The target was an ArnR1-like winged helix-turn-helix domain-containing protein from Cytophagales. Its site combined a helical face, rich in aromatic side chains, with an exposed strand near the C-terminus.

Target sequence: MVLTFGQYSTLAAMRRCVTREQLAAQTSFDQLMVKYYIMVLLSNGLVAASYDEEDNDLCYKLTDAGVDCIQDYERSNPELTIRRMVY

Starting minibinder, 93 residues: MSLKERVKELAREGPESSVKLRDEFGFIYRLFLLKDGDDYVGAVVAYNSKGEPSPEYIEIRVSSKKSLLNRLARIVLSSEEYEEAKKFLEALQ

Predicted complex (target, then binder):
Amino acid sequence: MVLTFGQYSTLAAMRRCVTREQLAAQTSFDQLMVKYYIMVLLSNGLVAASYDEEDNDLCYKLTDAGVDCIQDYERSNPELTIRRMVY
Amino acid sequence: MSLKERVKELAREGPESSVKLRDEFGFIYRLFLLKDGDDYVGAVVAYNSKGEPSPEYIEIRVSSKKSLLNRLARIVLSSEEYEEAKKFLEALQ
């Protein structure tokens, strides 16, 4: 699968299980952006939802296909990194 | 000034000096093209629904204009976006 920038940024934030709120905090995407990117990644089988009983909320993490997809993307694009503008 | 600070200023002050990229959901991404020492850099910045730039950006850093255009064409650009990026890069020196 060829990832868009938004899909890659979202996938890269899910290396550990994260809730929608945690994903928004990490990426600084608003709720609408998070909703649409999660929906695409779920429908393509790159992430899976599970219920986190401690947080009483869904969390999302990479499937095996999602891990492979990130690795292929980064291997194909060694010149590309995610930066923060900080402060 | 650091590259990160230059990108921050460009993203907040000069969106008209960027290539607007198409997103599958209609979200706004902008490509800023810069020279940083001997390197050529493409900085891809997302904007939220209020028009505010994300503090994250994707940096693509290469050593030549040709290499940057080739990488961008493979990752992000339609032919229209490619030609616009080429014009911006040709103006860099």

The binder's fourth strand paired with the target's backbone from Glu79 to Met85, while its hydrophobic side chains covered target Phe5, Tyr36 and Tyr37. Every structure and binding outcome here came from prediction, not measurement.

## Candidate 1: F25W and R61Q

The loop edit F25W and strand edit R61Q in the binder greatly weakened predicted binding. Binder Phe25 had rested against target Tyr36, Tyr37 and Val40, and binder Arg61 had paired with the backbone of target Glu79. Tryptophan may have been too bulky, but no reliable complex emerged to show it.

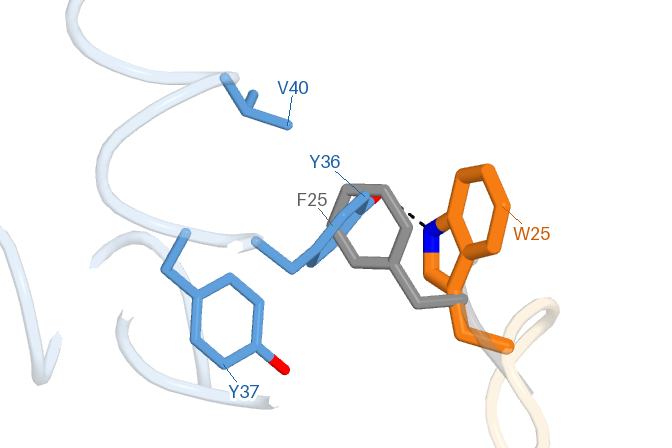
F25W, with the old side chain in gray, the new one in orange, and target Tyr36, Tyr37 and Val40 in blue. These views use one predicted model apiece and draw its polar contacts as dashes; the text follows the consensus of the predictions, so the two can differ.

## Candidate 2: S49Y and E59Q

S49Y with E59Q seemed to diminish predicted affinity relative to the starting design. Tyrosine lost the loop serine's hydrogen bonds to target Asp30. Binder Gln59 preserved the strand pairing but, being neutral, gave up the salt bridge to target Arg83. Either loss could have mattered.

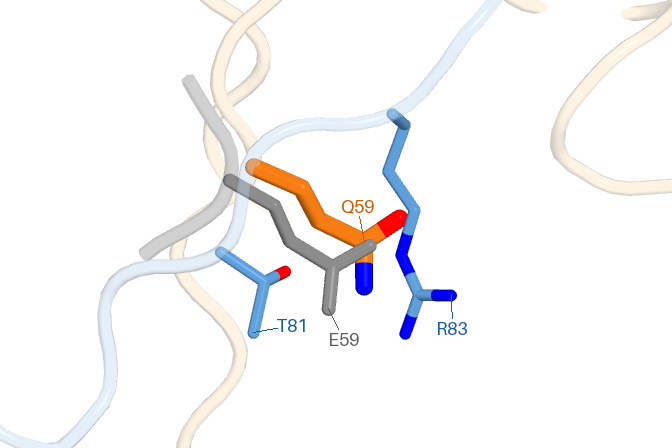
E59Q beside target Thr81 and Arg83.

## Candidate 3: Y29R and R61Y

In silico, the Y29R and R61Y variant's affinity declined relative to the current lead. Tyr29, on the binder's second strand, had touched target Phe5 and hydrogen-bonded to target Tyr37. A charge plausibly suited this aromatic patch poorly, though the new binding geometry was uncertain.

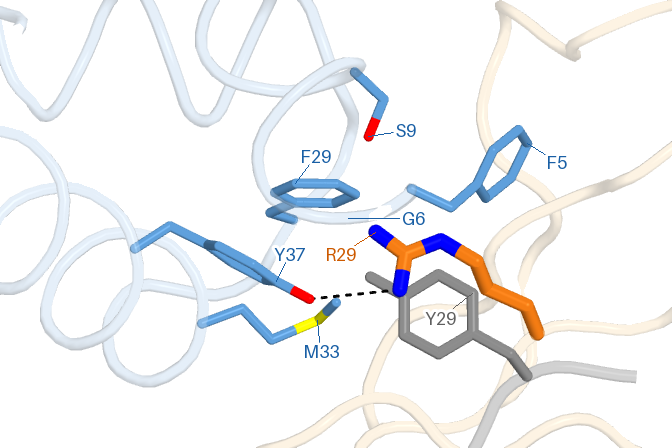
Y29R among target Phe5, Phe29, Met33 and Tyr37.

## Candidate 4: K4R and V62A

The predicted outcome of K4R and V62A for target engagement was a large loss. Lys4, in the binder's first helix, had only grazed the target, while binder Val62 had leaned on target Glu79. These modest contacts did not explain the drop, and the candidate could not be placed reliably.

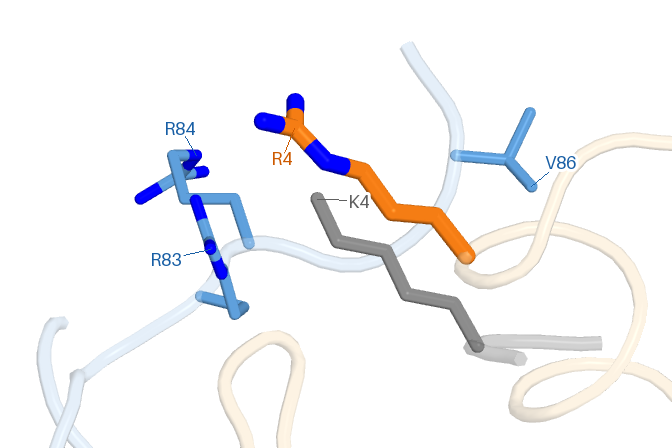
K4R near target Arg83, Arg84 and Val86.

## Candidate 5: V7L and F27M

With V7L and F27M, the binder was predicted to hold the target much less firmly. Binder Val7 had been peripheral, but Phe27, on its second strand, had nestled against target Leu32, Met33, Tyr36 and Tyr37. Flexible methionine may have replaced that flat ring poorly, though there was no trustworthy structure to check.

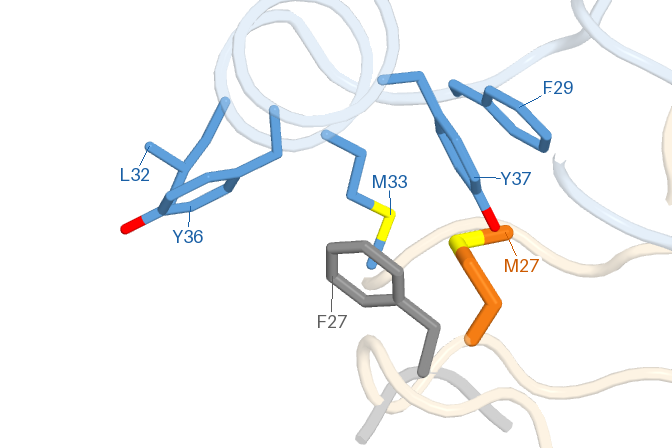
F27M facing target Leu32, Met33, Tyr36 and Tyr37.

## Candidate 6: E56D and E59R

The fourth-strand edits E56D and E59R in the binder sharply weakened modelled binding. The two glutamates had formed salt bridges with target Arg84 and Arg83, respectively. Shortening one and reversing the other's charge probably spoiled that match, although the new arrangement was unresolved.

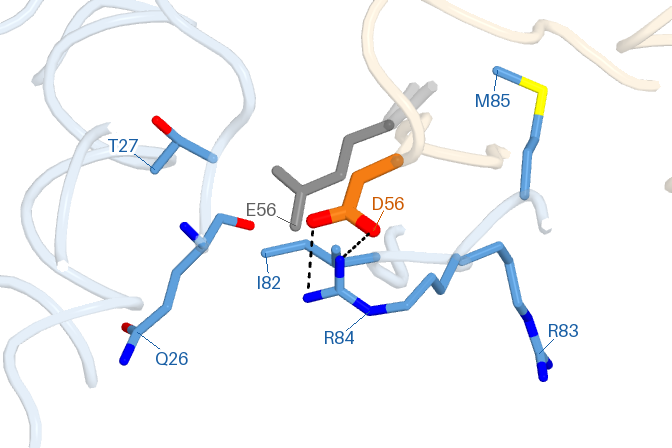
E56D alongside target Ile82, Arg83 and Arg84.

## Candidate 7: Y29W and V76N

Y29W with V76N seemed to enhance predicted affinity greatly. Binder Trp29 kept a hydrogen bond to target Tyr37 and spread across target Phe5, Gly6, Phe29 and Tyr37. In the binder's second helix, Asn76 lost valine's contact with target Phe5. The broader ring plausibly filled the patch better, but the edits were not tested separately. Both were carried forward in the current lead.

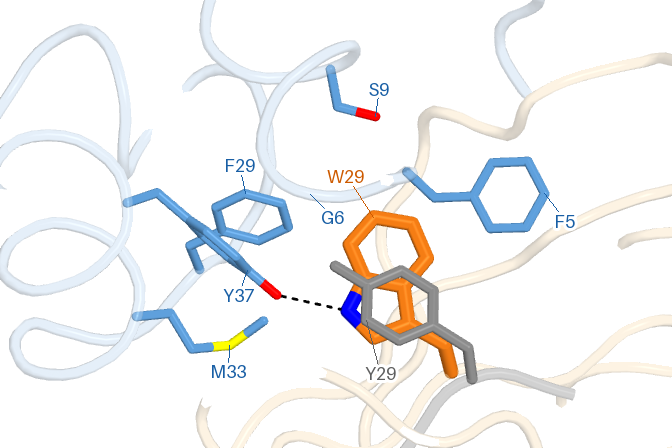
Y29W among target Phe5, Gly6, Phe29 and Tyr37.

## Candidate 8: P55N and N76V

In silico, the P55N and N76V variant's affinity improved over the current lead. In the binder's loop, Asn55 retained proline's backbone bond to target Met85 and added hydrogen bonds to target Gln26, Thr27 and Ser28. Unlike proline, asparagine can donate such bonds from both backbone and side chain. Restoring binder Val76 also recovered the contact with target Phe5, so either edit may have helped. This candidate became the current lead.

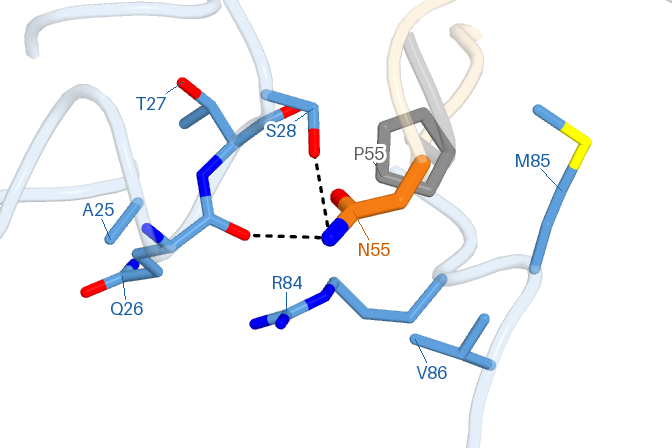
P55N beside target Gln26, Thr27, Ser28 and Met85.

## Candidate 9: E24L and N55S

The computed outcome of E24L and N55S was a large loss of engagement. Glu24, in a binder loop, had hydrogen-bonded to target Thr4, Gln7 and Tyr37, which leucine's side chain could not do. Binder Ser55 kept the hydrogen-bond partners of asparagine but lost its packing against target Thr27, Ser28 and Val86.

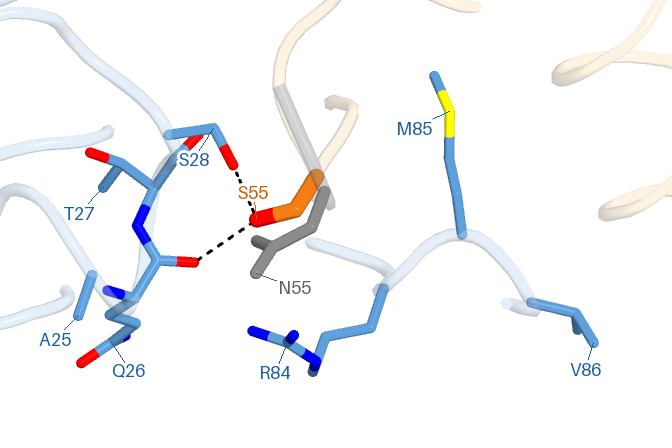
N55S near target Thr27, Ser28 and Val86.

## Candidate 10: V7W and F27I

With V7W and F27I, the binder's expected hold on the target was far looser. Despite its size, binder Trp7 only brushed target Met85, where valine had sat snugly in the current lead. Binder Ile27 touched target Met33 and Tyr37 but lost Leu32 and Tyr36, suggesting that it lacked the ring's reach.

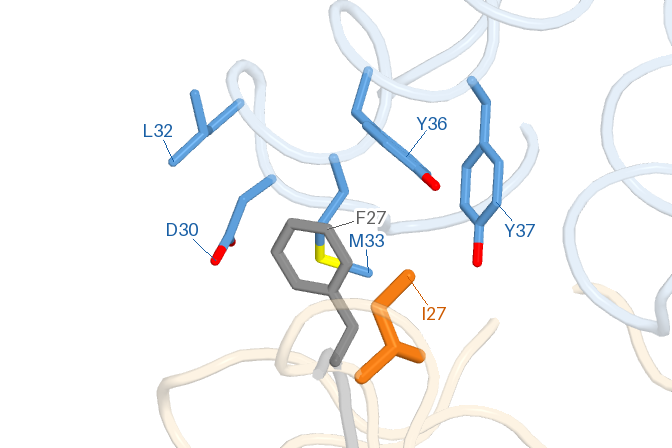
F27I facing target Leu32, Met33, Tyr36 and Tyr37.

## Candidate 11: D23F and V76F

The aromatic edits D23F and V76F in the binder greatly weakened predicted binding. On its first strand, Phe23 traded aspartate's hydrogen bond to target Tyr37 for contact with target Phe5, which binder Phe76 also touched. Neighboring binder residues Glu24 and Phe25 lost some contacts, perhaps because the added rings crowded the site.

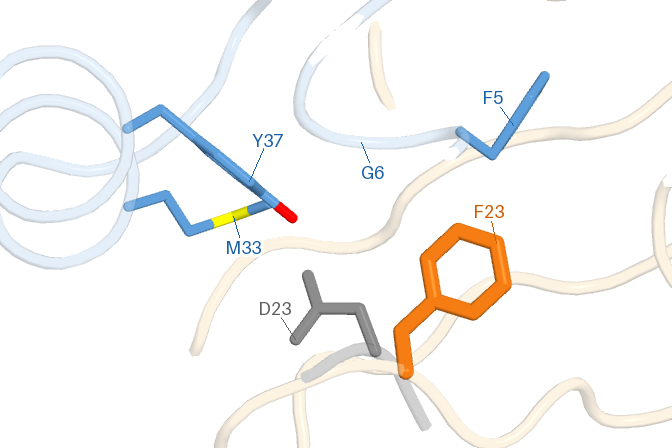
D23F near target Phe5 and Tyr37.

## Candidate 12: F25L and Y57V

F25L with Y57V seemed to diminish computed affinity severely. Binder Val57 maintained the strand pairing but no longer lay against the side chain of target Arg83, a natural partner for an aromatic ring. Binder Leu25 kept phenylalanine's partners, so the contacts revealed no clear cost there.

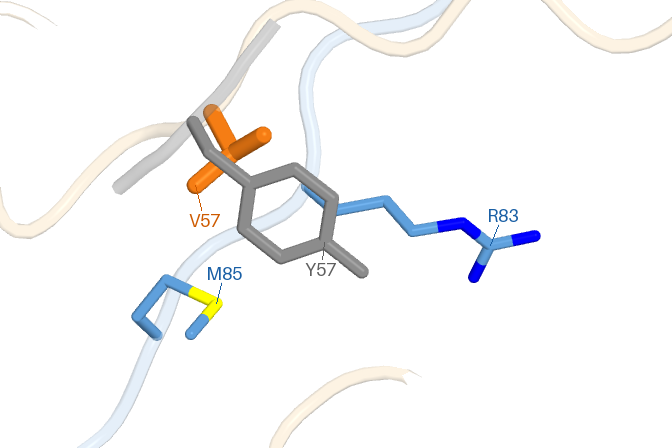
Y57V beside target Arg83 and Met85.

## Candidate 13: E24V and R74G

In silico, the E24V and R74G variant's affinity fell far below that of the current lead. A hydrophobic residue at binder position 24 again erased its polar contacts. Glycine removed binder Arg74's hydrogen bonds to target Ser76 and Asn77, and may also have loosened the binder's second helix.

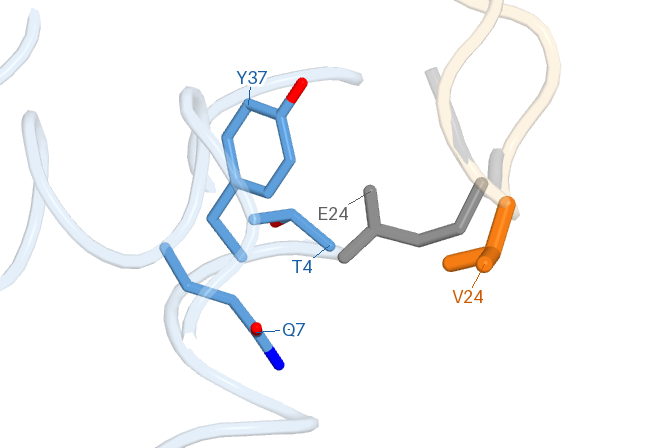
E24V near target Thr4, Gln7 and Tyr37.

## Candidate 14: K4E and N55T

For K4E and N55T, the predicted outcome was a large loss of engagement. Binder position 4 shifted from target Arg83 to Val86. Binder Thr55 lost the hydrogen bonds to target Thr27 and Ser28, possibly because its short, branched side chain fitted the loop less well than asparagine.

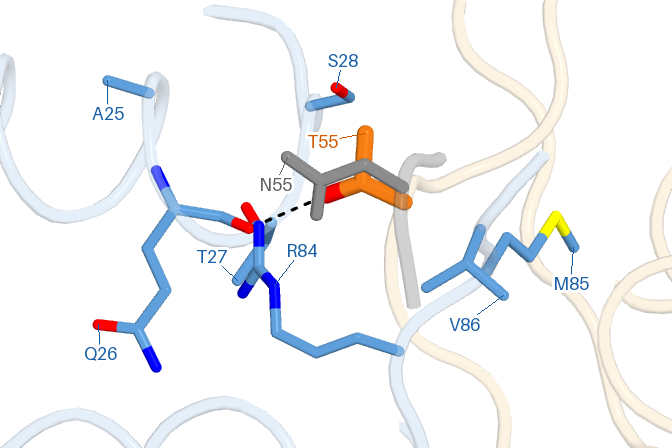
N55T beside target Gln26, Thr27, Ser28 and Met85.

## Candidate 15: E56K and R74N

With E56K and R74N, the modelled binder held the target less firmly. Binder Lys56 brought a positive charge close to target Arg84, a likely source of repulsion. The shorter Asn74 of the binder no longer reached target Ser76 or Asn77.

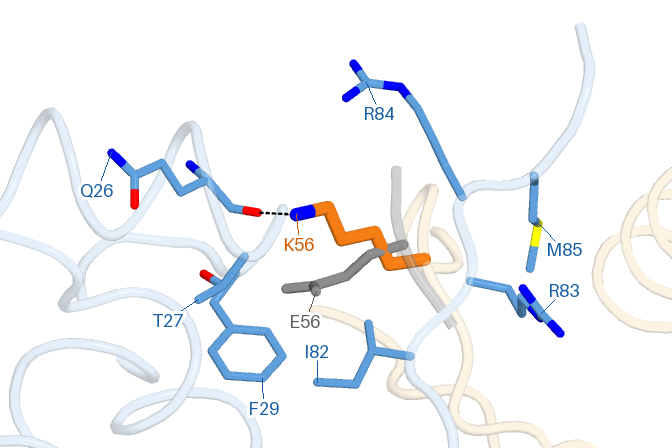
E56K near target Gln26, Ile82, Arg83 and Arg84.

## Candidate 16: K4N and E56I

The charge-removing edits K4N and E56I in the binder weakened predicted binding. Binder Ile56 stayed against target Thr27 and Phe29 but lost Ile82 and Arg84. New hydrogen bonds from binder Asn4 to the backbone of target Arg84 and Val86 apparently did not compensate.

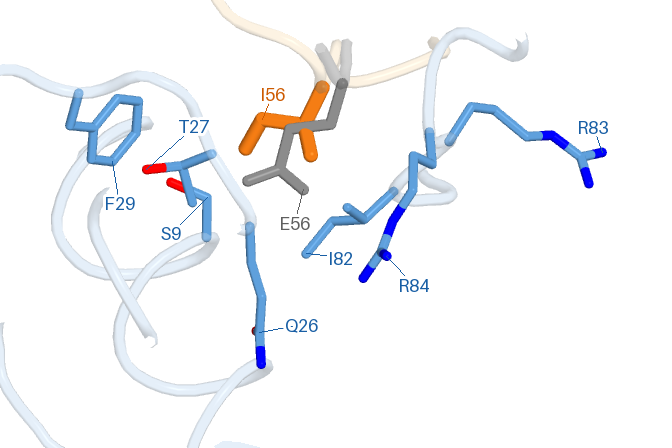
E56I among target Thr27, Phe29, Ile82 and Arg84.

## What the predictions favored

Candidate 8 was the best design overall, with far stronger predicted binding than the start. Because position 76 had returned to valine, its only net edits were Y29W and P55N.

Final sequence: MSLKERVKELAREGPESSVKLRDEFGFIWRLFLLKDGDDYVGAVVAYNSKGEPSNEYIEIRVSSKKSLLNRLARIVLSSEEYEEAKKFLEALQ

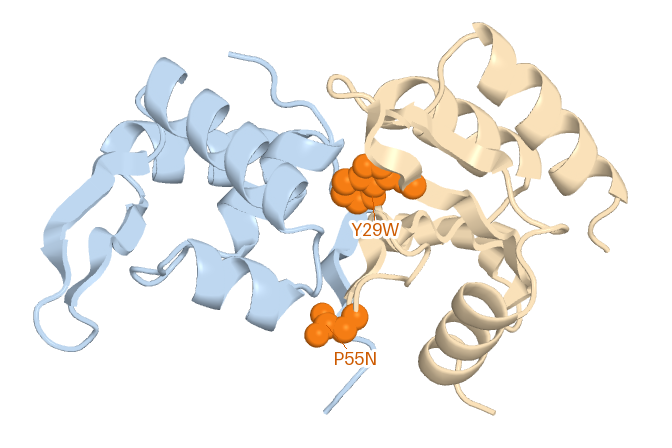
The final complex, with the target in pale blue, the binder in pale orange, and the Y29W and P55N side chains as orange spheres.

Since edits came in pairs, the preferences of single positions remained inferences. Against the target's helical face, the predictions favored aromatic binder residues of particular sizes: phenylalanine at 25 and 27, and tryptophan at 29, with a small valine at 76 against target Phe5. Beside these, binder Asp23 and Glu24 supplied hydrogen-bond acceptors for target Tyr37, with Glu24 also reaching target Thr4 and Gln7.

Along the target's strand, the predictions favored backbone pairing supported by binder Glu56, Tyr57 and Glu59, whose acids and ring complemented target Arg83 and Arg84. Binder Asn55 linked that region to target Gln26 through Ser28, and the long binder Arg74 reached target Ser76 and Asn77. The changes to avoid, by these predictions, were hydrophobic replacements for the polar contacts, positive charges facing the target's arginines, and the loss of aromatic rings at the interface.